Researcher: The target is the aldehyde-activating protein from Rhodobacterales.

Target sequence: MPELLDVSGKCHCGRISLNGLAEPDMIIACHCTDCQTFSGAPFRAVVILKPENIVIKGDVSQYTKIADSGTERVQGFCGKCGTQIYAAATDKSVYNVRTGFLNQHNKLIPKKHIFGKSAAPWLSSVSETTWLKEGPNSEEMSPFG

Starting binder: GMSEEELKEDLREIAEEYKKYKSRSFFRIAYNYVKELIEDGEVTYYSEEEAMELFEEFIKEAQ

Folding the sequences together gives this model.
């Protein structure tokens, strides 16, 4: 079994926190249209944590929807600040935790991209556009090196 | 900072997850949690070792 990775995160307002152990080979980017809508972004990156490897503190708000696969999923988020935390099975047997929620997100590299049929076609050229070091009036930079 | 009572409550909650799942992972989770709190200056009244001794006592408490 691969060594588990220590992970932690807090929602933007700090009301909800998570500490756990993540399975480093179980990281997925999902490009389905539901994930694009839920994230407001071109894809959603998640890492799997099992309930025996996770502690969540705070009151998590929930939204339940049937995924395109037919599986019912519970979306966990902070009801105050809106930070998305996880998608979980209804019995909480598996947590797909948003990698962007975790402090270790730069180490949590997606191993698979699923639903590529709906992936944004411009993703392959993202490095070829204008990149600014900071905000919209900041100097240009070269991304990725 | 975090009060001593709040830390104890948090450690008891992690101990209950250990009792529920029988997963040794919760020792590692508790340690990482305490270490973060001490490094962030939230906990000043226990060392990592003292907090983990307390966690182990909570695990040993009878149901």
């Amino acid at each position: 079994m691969p060594e588990l990775l220590d992970v932690s995160g807090k929602c933007h307002c700090g009301r909800i926190s998570l500490n756990g152990l993540a399975e480093p080979d179980m990281i997925i980017a999902c490009h389905c249209t539901d994930c694009q809508t839920f994230s407001g972004a071109p894809f959603r990156a998640v890492v799997i944590l099992k309930p025996e490897n996770i502690v969540i503190k705070g009151d998590v708000s929930q939204y339940t929807k049937i995924a395109d696969s037919g599986t019912e999923r519970v979306q966990g988020f902070c009801g105050k600040c809106g930070t998305q935390i996880y998608a979980a099975a209804t019995d909480k047997s598996v947590y797909n935790v948003r990698t962007g929620f975790l402090n270790q997100h730069n180490k949590l590299i997606p191993k698979k991209h699923i639903f590529g049929k709906s992936a944004a076609p411009w993703l392959s050229s993202v490095s070829e556009t204008t990149w600014l070091k900071e905000g919209p009036n900041s100097e240009e930079m070269s991304p990725f090196g | 900072g975090m009060s001593e009572e709040e830390l104890k409550e948090d450690l008891r909650e992690i101990a209950e997850e250990y009792k529920k799942y029988k997963s040794r992972s919760f020792f590692r989770i508790a340690y990482n949690y305490v270490k973060e709190l001490i490094e962030d200056g939230e906990v000043t009244y226990y060392s990592e070792e003292e907090a983990m001794e307390l966690f182990e006592e909570f695990i040993k408490e009878a149901q």

Modeller: Every structure and change in binding described here is predicted, not measured.

Researcher: What does F26W do? The binder's F26, on helix 2, rests against target E52 and V55.

Modeller: Predicted affinity falls sharply, and no reliable bound arrangement emerges. The larger indole probably overfills the space available to the phenyl ring. The starting design remains the baseline.

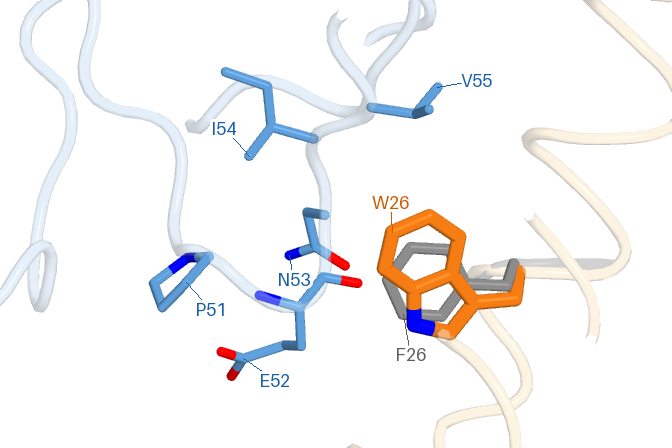
F26W beside target residues P51 to V55, with the old side chain gray, the new one orange and the target's residues blue. Throughout, dashed lines are the polar contacts of just the one model drawn; some don't hold up in repeat predictions, and the text doesn't count them.

Researcher: And S25R? The binder's S25, also on helix 2, hydrogen-bonds to target N53.

Modeller: This mutant is a poorer predicted binder. Arginine still bonds to N53 and reaches target L4 and L21, but binder S23 stops packing against target E52. A long, charged side chain may be awkward beside those leucines.

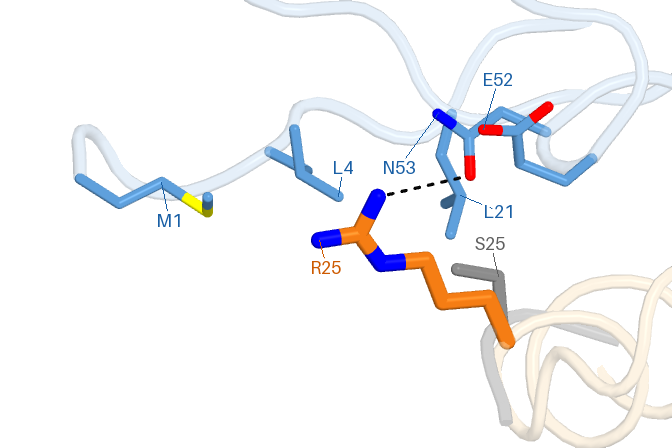
S25R with target M1, L4, L21, E52 and N53.

Researcher: In the binder's loop, S23 lies against target E52 and hydrogen-bonds to its backbone. How does S23R fare?

Modeller: Predicted affinity decreases. Arginine packs against E52 and forms a salt bridge with it, while the backbone bond passes to binder S25. The new charge pair may not repay the cost of ordering a long, flexible side chain.

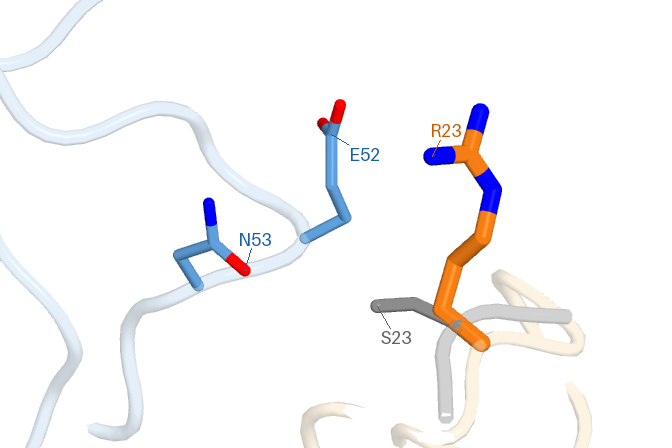
S23R with target E52 and N53.

Researcher: What about E36M? That helix 2 glutamate hydrogen-bonds to target S8 and N19.

Modeller: Predicted affinity rises, and E36M joins the baseline. Methionine trades those bonds for packing against target K10, while binder D10, E13 and I14 gain contacts with target K57. It plausibly suits the hydrocarbon stem of K10 and avoids the cost of stripping water from a carboxylate.

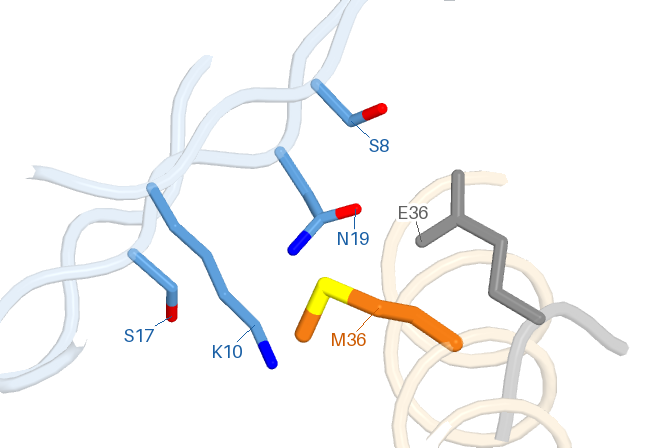
E36M with target S8, K10, S17 and N19.

Researcher: Y18S/Y31R replaces a tyrosine on each binder helix, neither in consistent contact with the target. What happens?

Modeller: The mutant is expected to be a stronger binder, so both edits are carried forward. Neither new residue settles against the target, and binder S23 loses its packing against target E52. The contacts do not explain the gain, and neither edit can be credited alone.

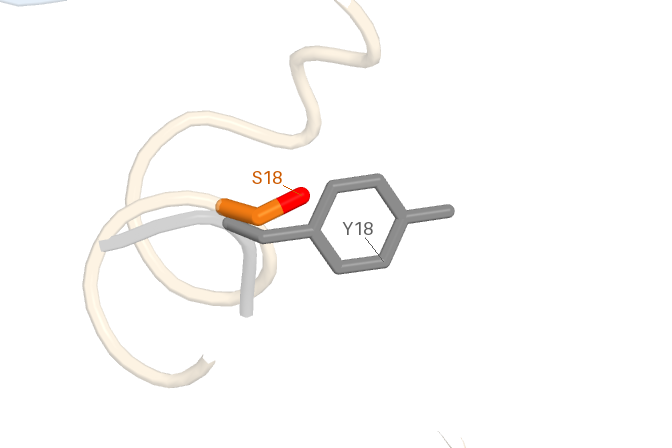
Y18S, with no target residue near enough to be drawn.

Researcher: What if S25Y replaces the serine that bonds to target N53?

Modeller: That is expected to reduce affinity. Tyrosine lies against target M1, L4 and L21, but the N53 bond disappears, as does the bond from binder S23 to the target's E52 backbone. As with arginine, extra bulk seems to unsettle the neighbouring loop.

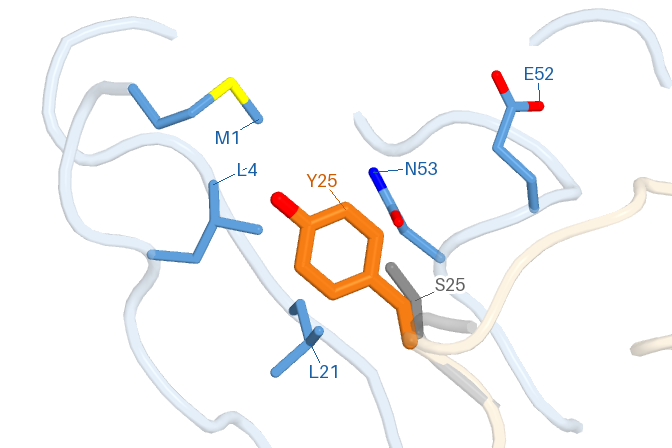
S25Y with target M1, L4, L21, E52 and N53.

Researcher: And S23N? In the baseline, that serine bonds to the backbone of target E52.

Modeller: Predicted affinity decreases greatly. Asparagine only grazes E52, and binder S25 again takes over the backbone bond. Serine's compact shape may suit this loop, though the contacts do not explain so large a loss.

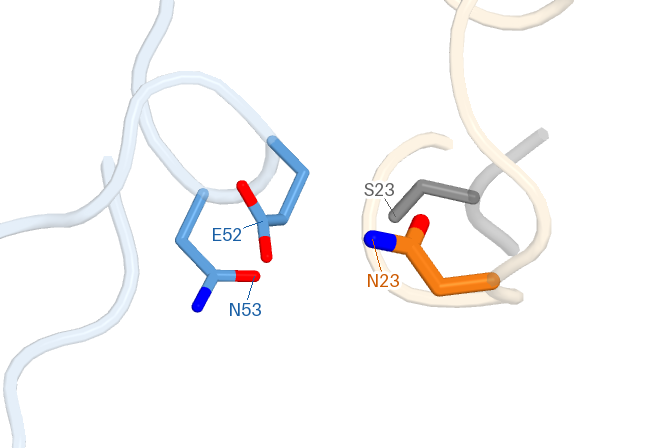
S23N with target E52 and N53.

Researcher: How about F26R/I29T on helix 2? F26 touches target E52 and V55, while I29 nestles among target N19, G20, L21, N53 and V55.

Modeller: It is a much poorer predicted binder. Arginine keeps the E52 contact and bonds to the backbone of target I54, but leaves V55; threonine touches only V55. Lost nonpolar packing at the centre of the interface is the likely cause, though the two edits cannot be separated.

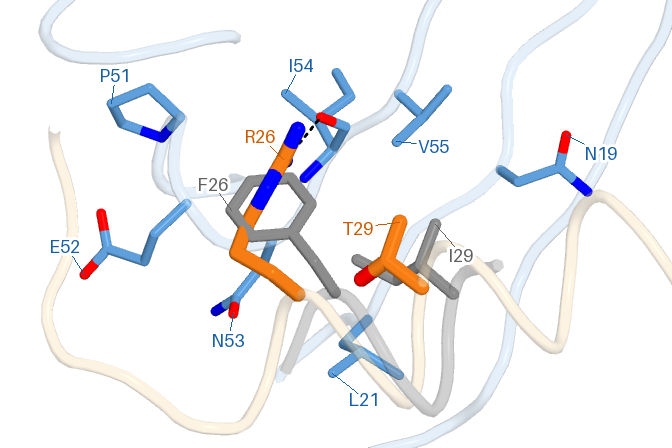
F26R/I29T with target N19, L21 and P51 to V55.

Researcher: The binder's Y33, on helix 2, now leans on target N19 and K57. What does Y33G do?

Modeller: Predicted affinity falls steeply, and the binder cannot be placed with confidence. Glycine removes the ring and tends to destabilize helices, so both packing and fold may suffer.

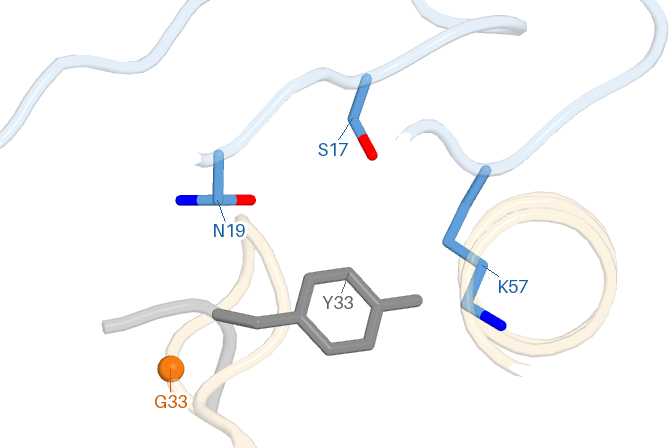
Y33G overlaid on the baseline's pose, with target S17, N19 and K57.

Researcher: What of D10N/I14M on helix 1? D10 packs against target K57 and forms a salt bridge with it, and I14 touches target V55 and K57.

Modeller: This is expected to be a weaker binder. Both new residues keep the packing partners, but neutral asparagine cannot make the salt bridge. The lost charge or methionine's greater flexibility could be responsible.

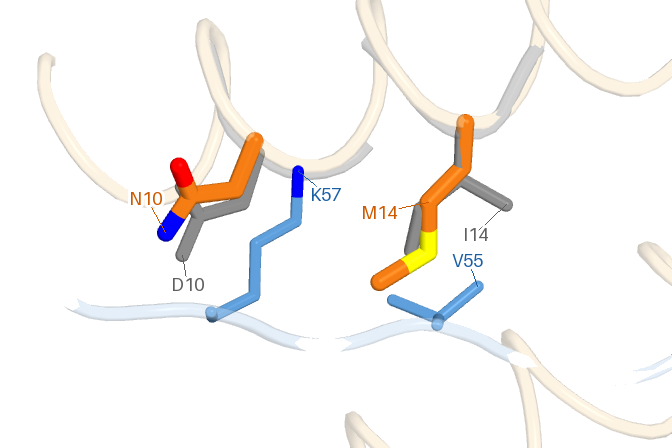
D10N/I14M with target V55 and K57.

Researcher: And I29Y, where isoleucine sits among target N19, G20, L21, N53 and V55?

Modeller: The edit is expected to reduce affinity severely. No dependable complex is predicted, probably because a long, rigid ring with a polar tip cannot fit so close to the target's strands.

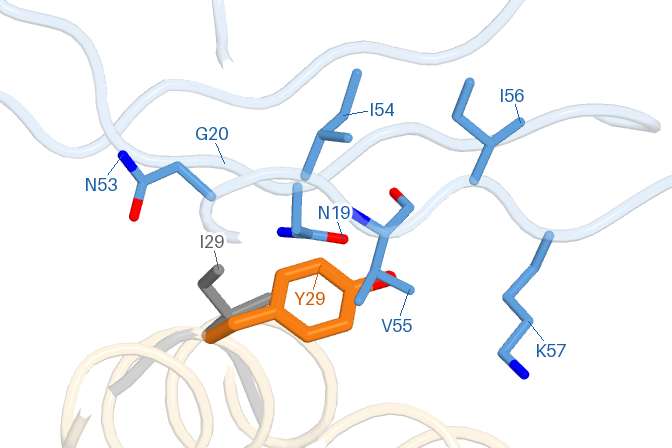
I29Y overlaid on the baseline's pose, with target N19, G20 and N53 to K57.

Researcher: S23H/M36N replaces the serine bonded to the target's E52 backbone and the methionine now lying against target K10 and S17. What follows?

Modeller: Predicted affinity decreases by a wide margin. Histidine rests on E52 without the bond, and asparagine merely brushes target S8 and N19. Binder D40 loses its salt bridge to target K10, and binder I14 and Y33 leave target K57. Both ends of the interface seem disturbed, so either edit could contribute.

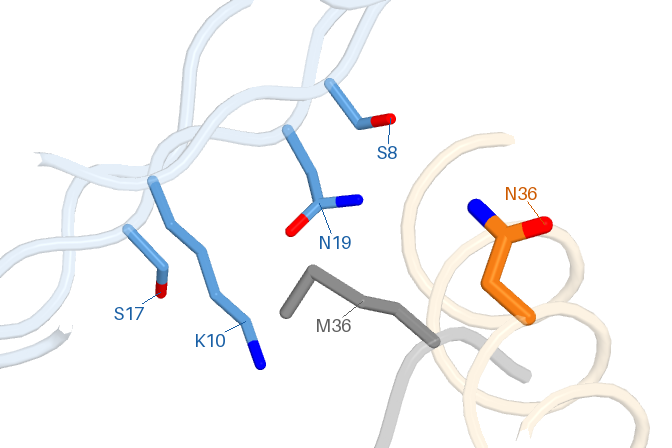
M36N with target S8, K10, S17 and N19.

Researcher: How does I29L fare, replacing the isoleucine that touches target N19, G20, L21, N53 and V55?

Modeller: Predicted affinity increases, and I29L enters the baseline. Leucine keeps all those partners and adds target I54, suggesting that its branching fits this patch better. The gain comes even though binder D10 loses its salt bridge to target K57, binder S23 its bond to target E52, and binder Y33 its contact with target N19.

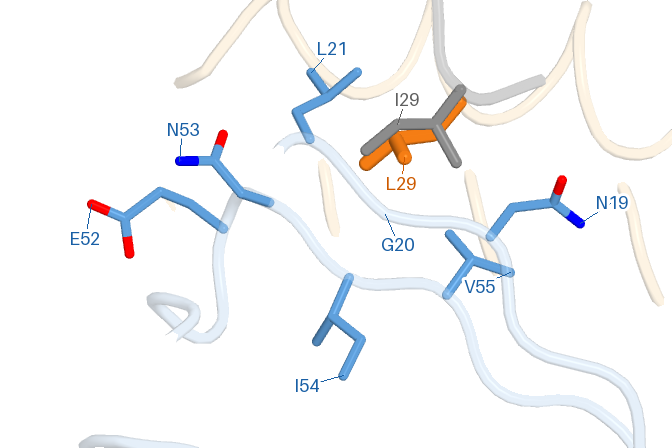
I29L with target N19, G20, L21 and E52 to V55.

Researcher: What about I14D? That helix 1 isoleucine sits against target V55 and K57.

Modeller: The mutant is expected to be a far weaker binder. Aspartate forms a salt bridge with K57, but binder E13 loses its own, and binder F26 parts from target E52 and V55. A charge beside V55 probably disrupts the nonpolar cluster there.

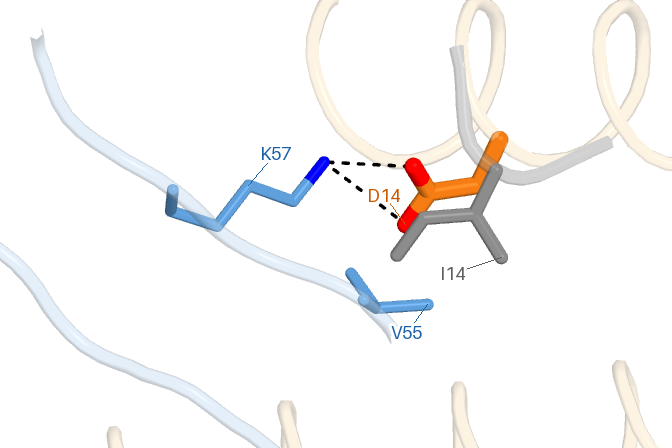
I14D with target V55 and K57.

Researcher: And F26A, at the ring that meets target E52 and V55?

Modeller: Predicted affinity falls. Alanine makes no lasting target contact, and binder D10, E13 and I14 lose their hold on target K57. New contacts appear, including binder M2 with K57, but apparently do not compensate. The ring may help seat both helices.

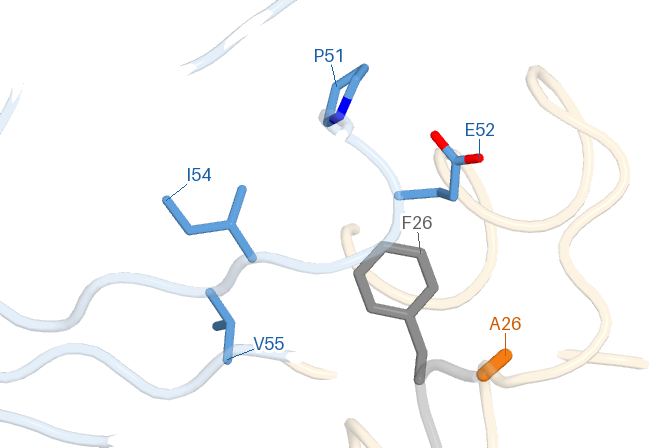
F26A with target P51, E52, I54 and V55.

Researcher: On helix 2, S25 hydrogen-bonds to target N53, and N32 to target D6. What does S25P/N32Y do?

Modeller: It gives a far poorer predicted binder, with no trustworthy placement on the target. Proline lacks serine's hydroxyl and tyrosine may be too large to bond as asparagine does, but their separate effects are unknown.

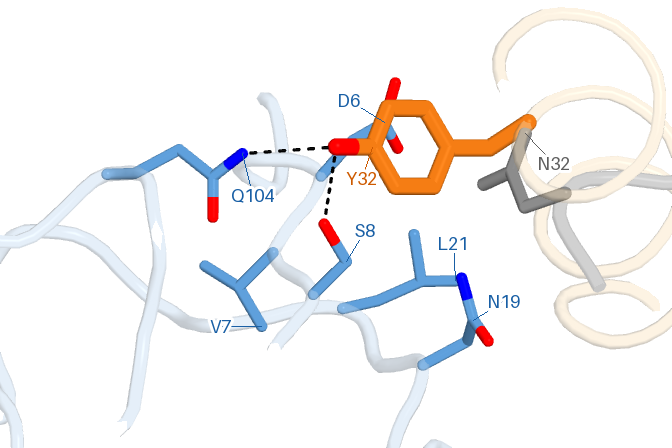
N32Y with target D6, V7, S8, N19, L21 and Q104.

Researcher: And R28G? That helix 2 arginine bonds to the backbone of target L4, forms a salt bridge with target D6 and lies against target L21.

Modeller: Predicted affinity decreases sharply, and no convincing binding mode is found. Glycine can supply none of those side-chain interactions and may also loosen the helix.

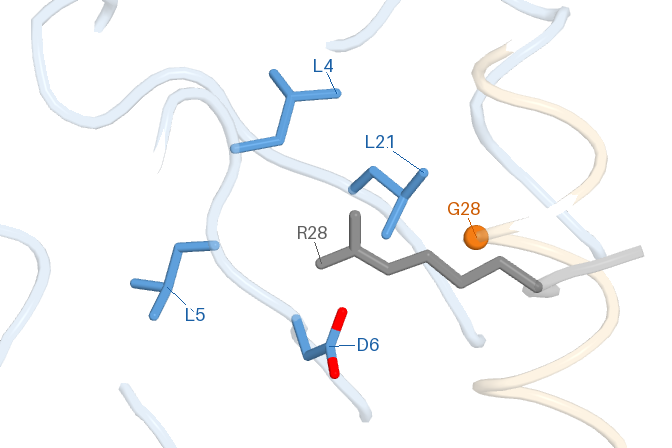
R28G with target L4, L5, D6 and L21.

Researcher: Which design comes out best overall?

Modeller: The one carrying Y18S/I29L/Y31R/E36M, a much better predicted binder than the starting design.

Its sequence: GMSEEELKEDLREIAEESKKYKSRSFFRLARNYVKMLIEDGEVTYYSEEEAMELFEEFIKEAQ

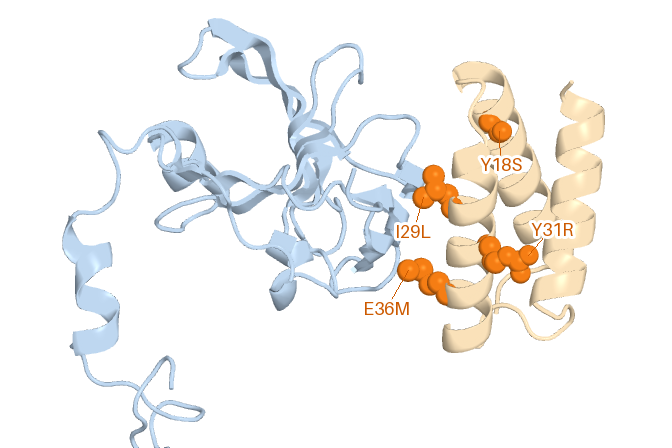
The whole final complex, with the target pale blue, the binder pale orange and side chains that differ from the start as orange spheres.

Researcher: So what does this target want from a binder?

Modeller: The predictions favor a closely fitted nonpolar centre around target V55 and the strand from N19 to L21. On the binder, that means leucine at 29, phenylalanine at 26 and isoleucine at 14, flanked by Y33 against target K57 and M36 against target K10 and S17.

Around that centre, they favor polar partners: binder R28 and N32 for target D6, and small serines at binder 23 and 25, near target E52 and N53. Binder E13 and D40 pair with target K57 and K10, though neither is edited. Binder S18 and R31 are favored as a pair, without steady target contact.

The predictions argue against larger rings at binder 26 or 29, alanine at 26, a negative charge at 14, bigger side chains at 23 or 25, and glycine at 28 or 33. Fit appears to matter more than added contacts, since even a new salt bridge can accompany lower predicted affinity.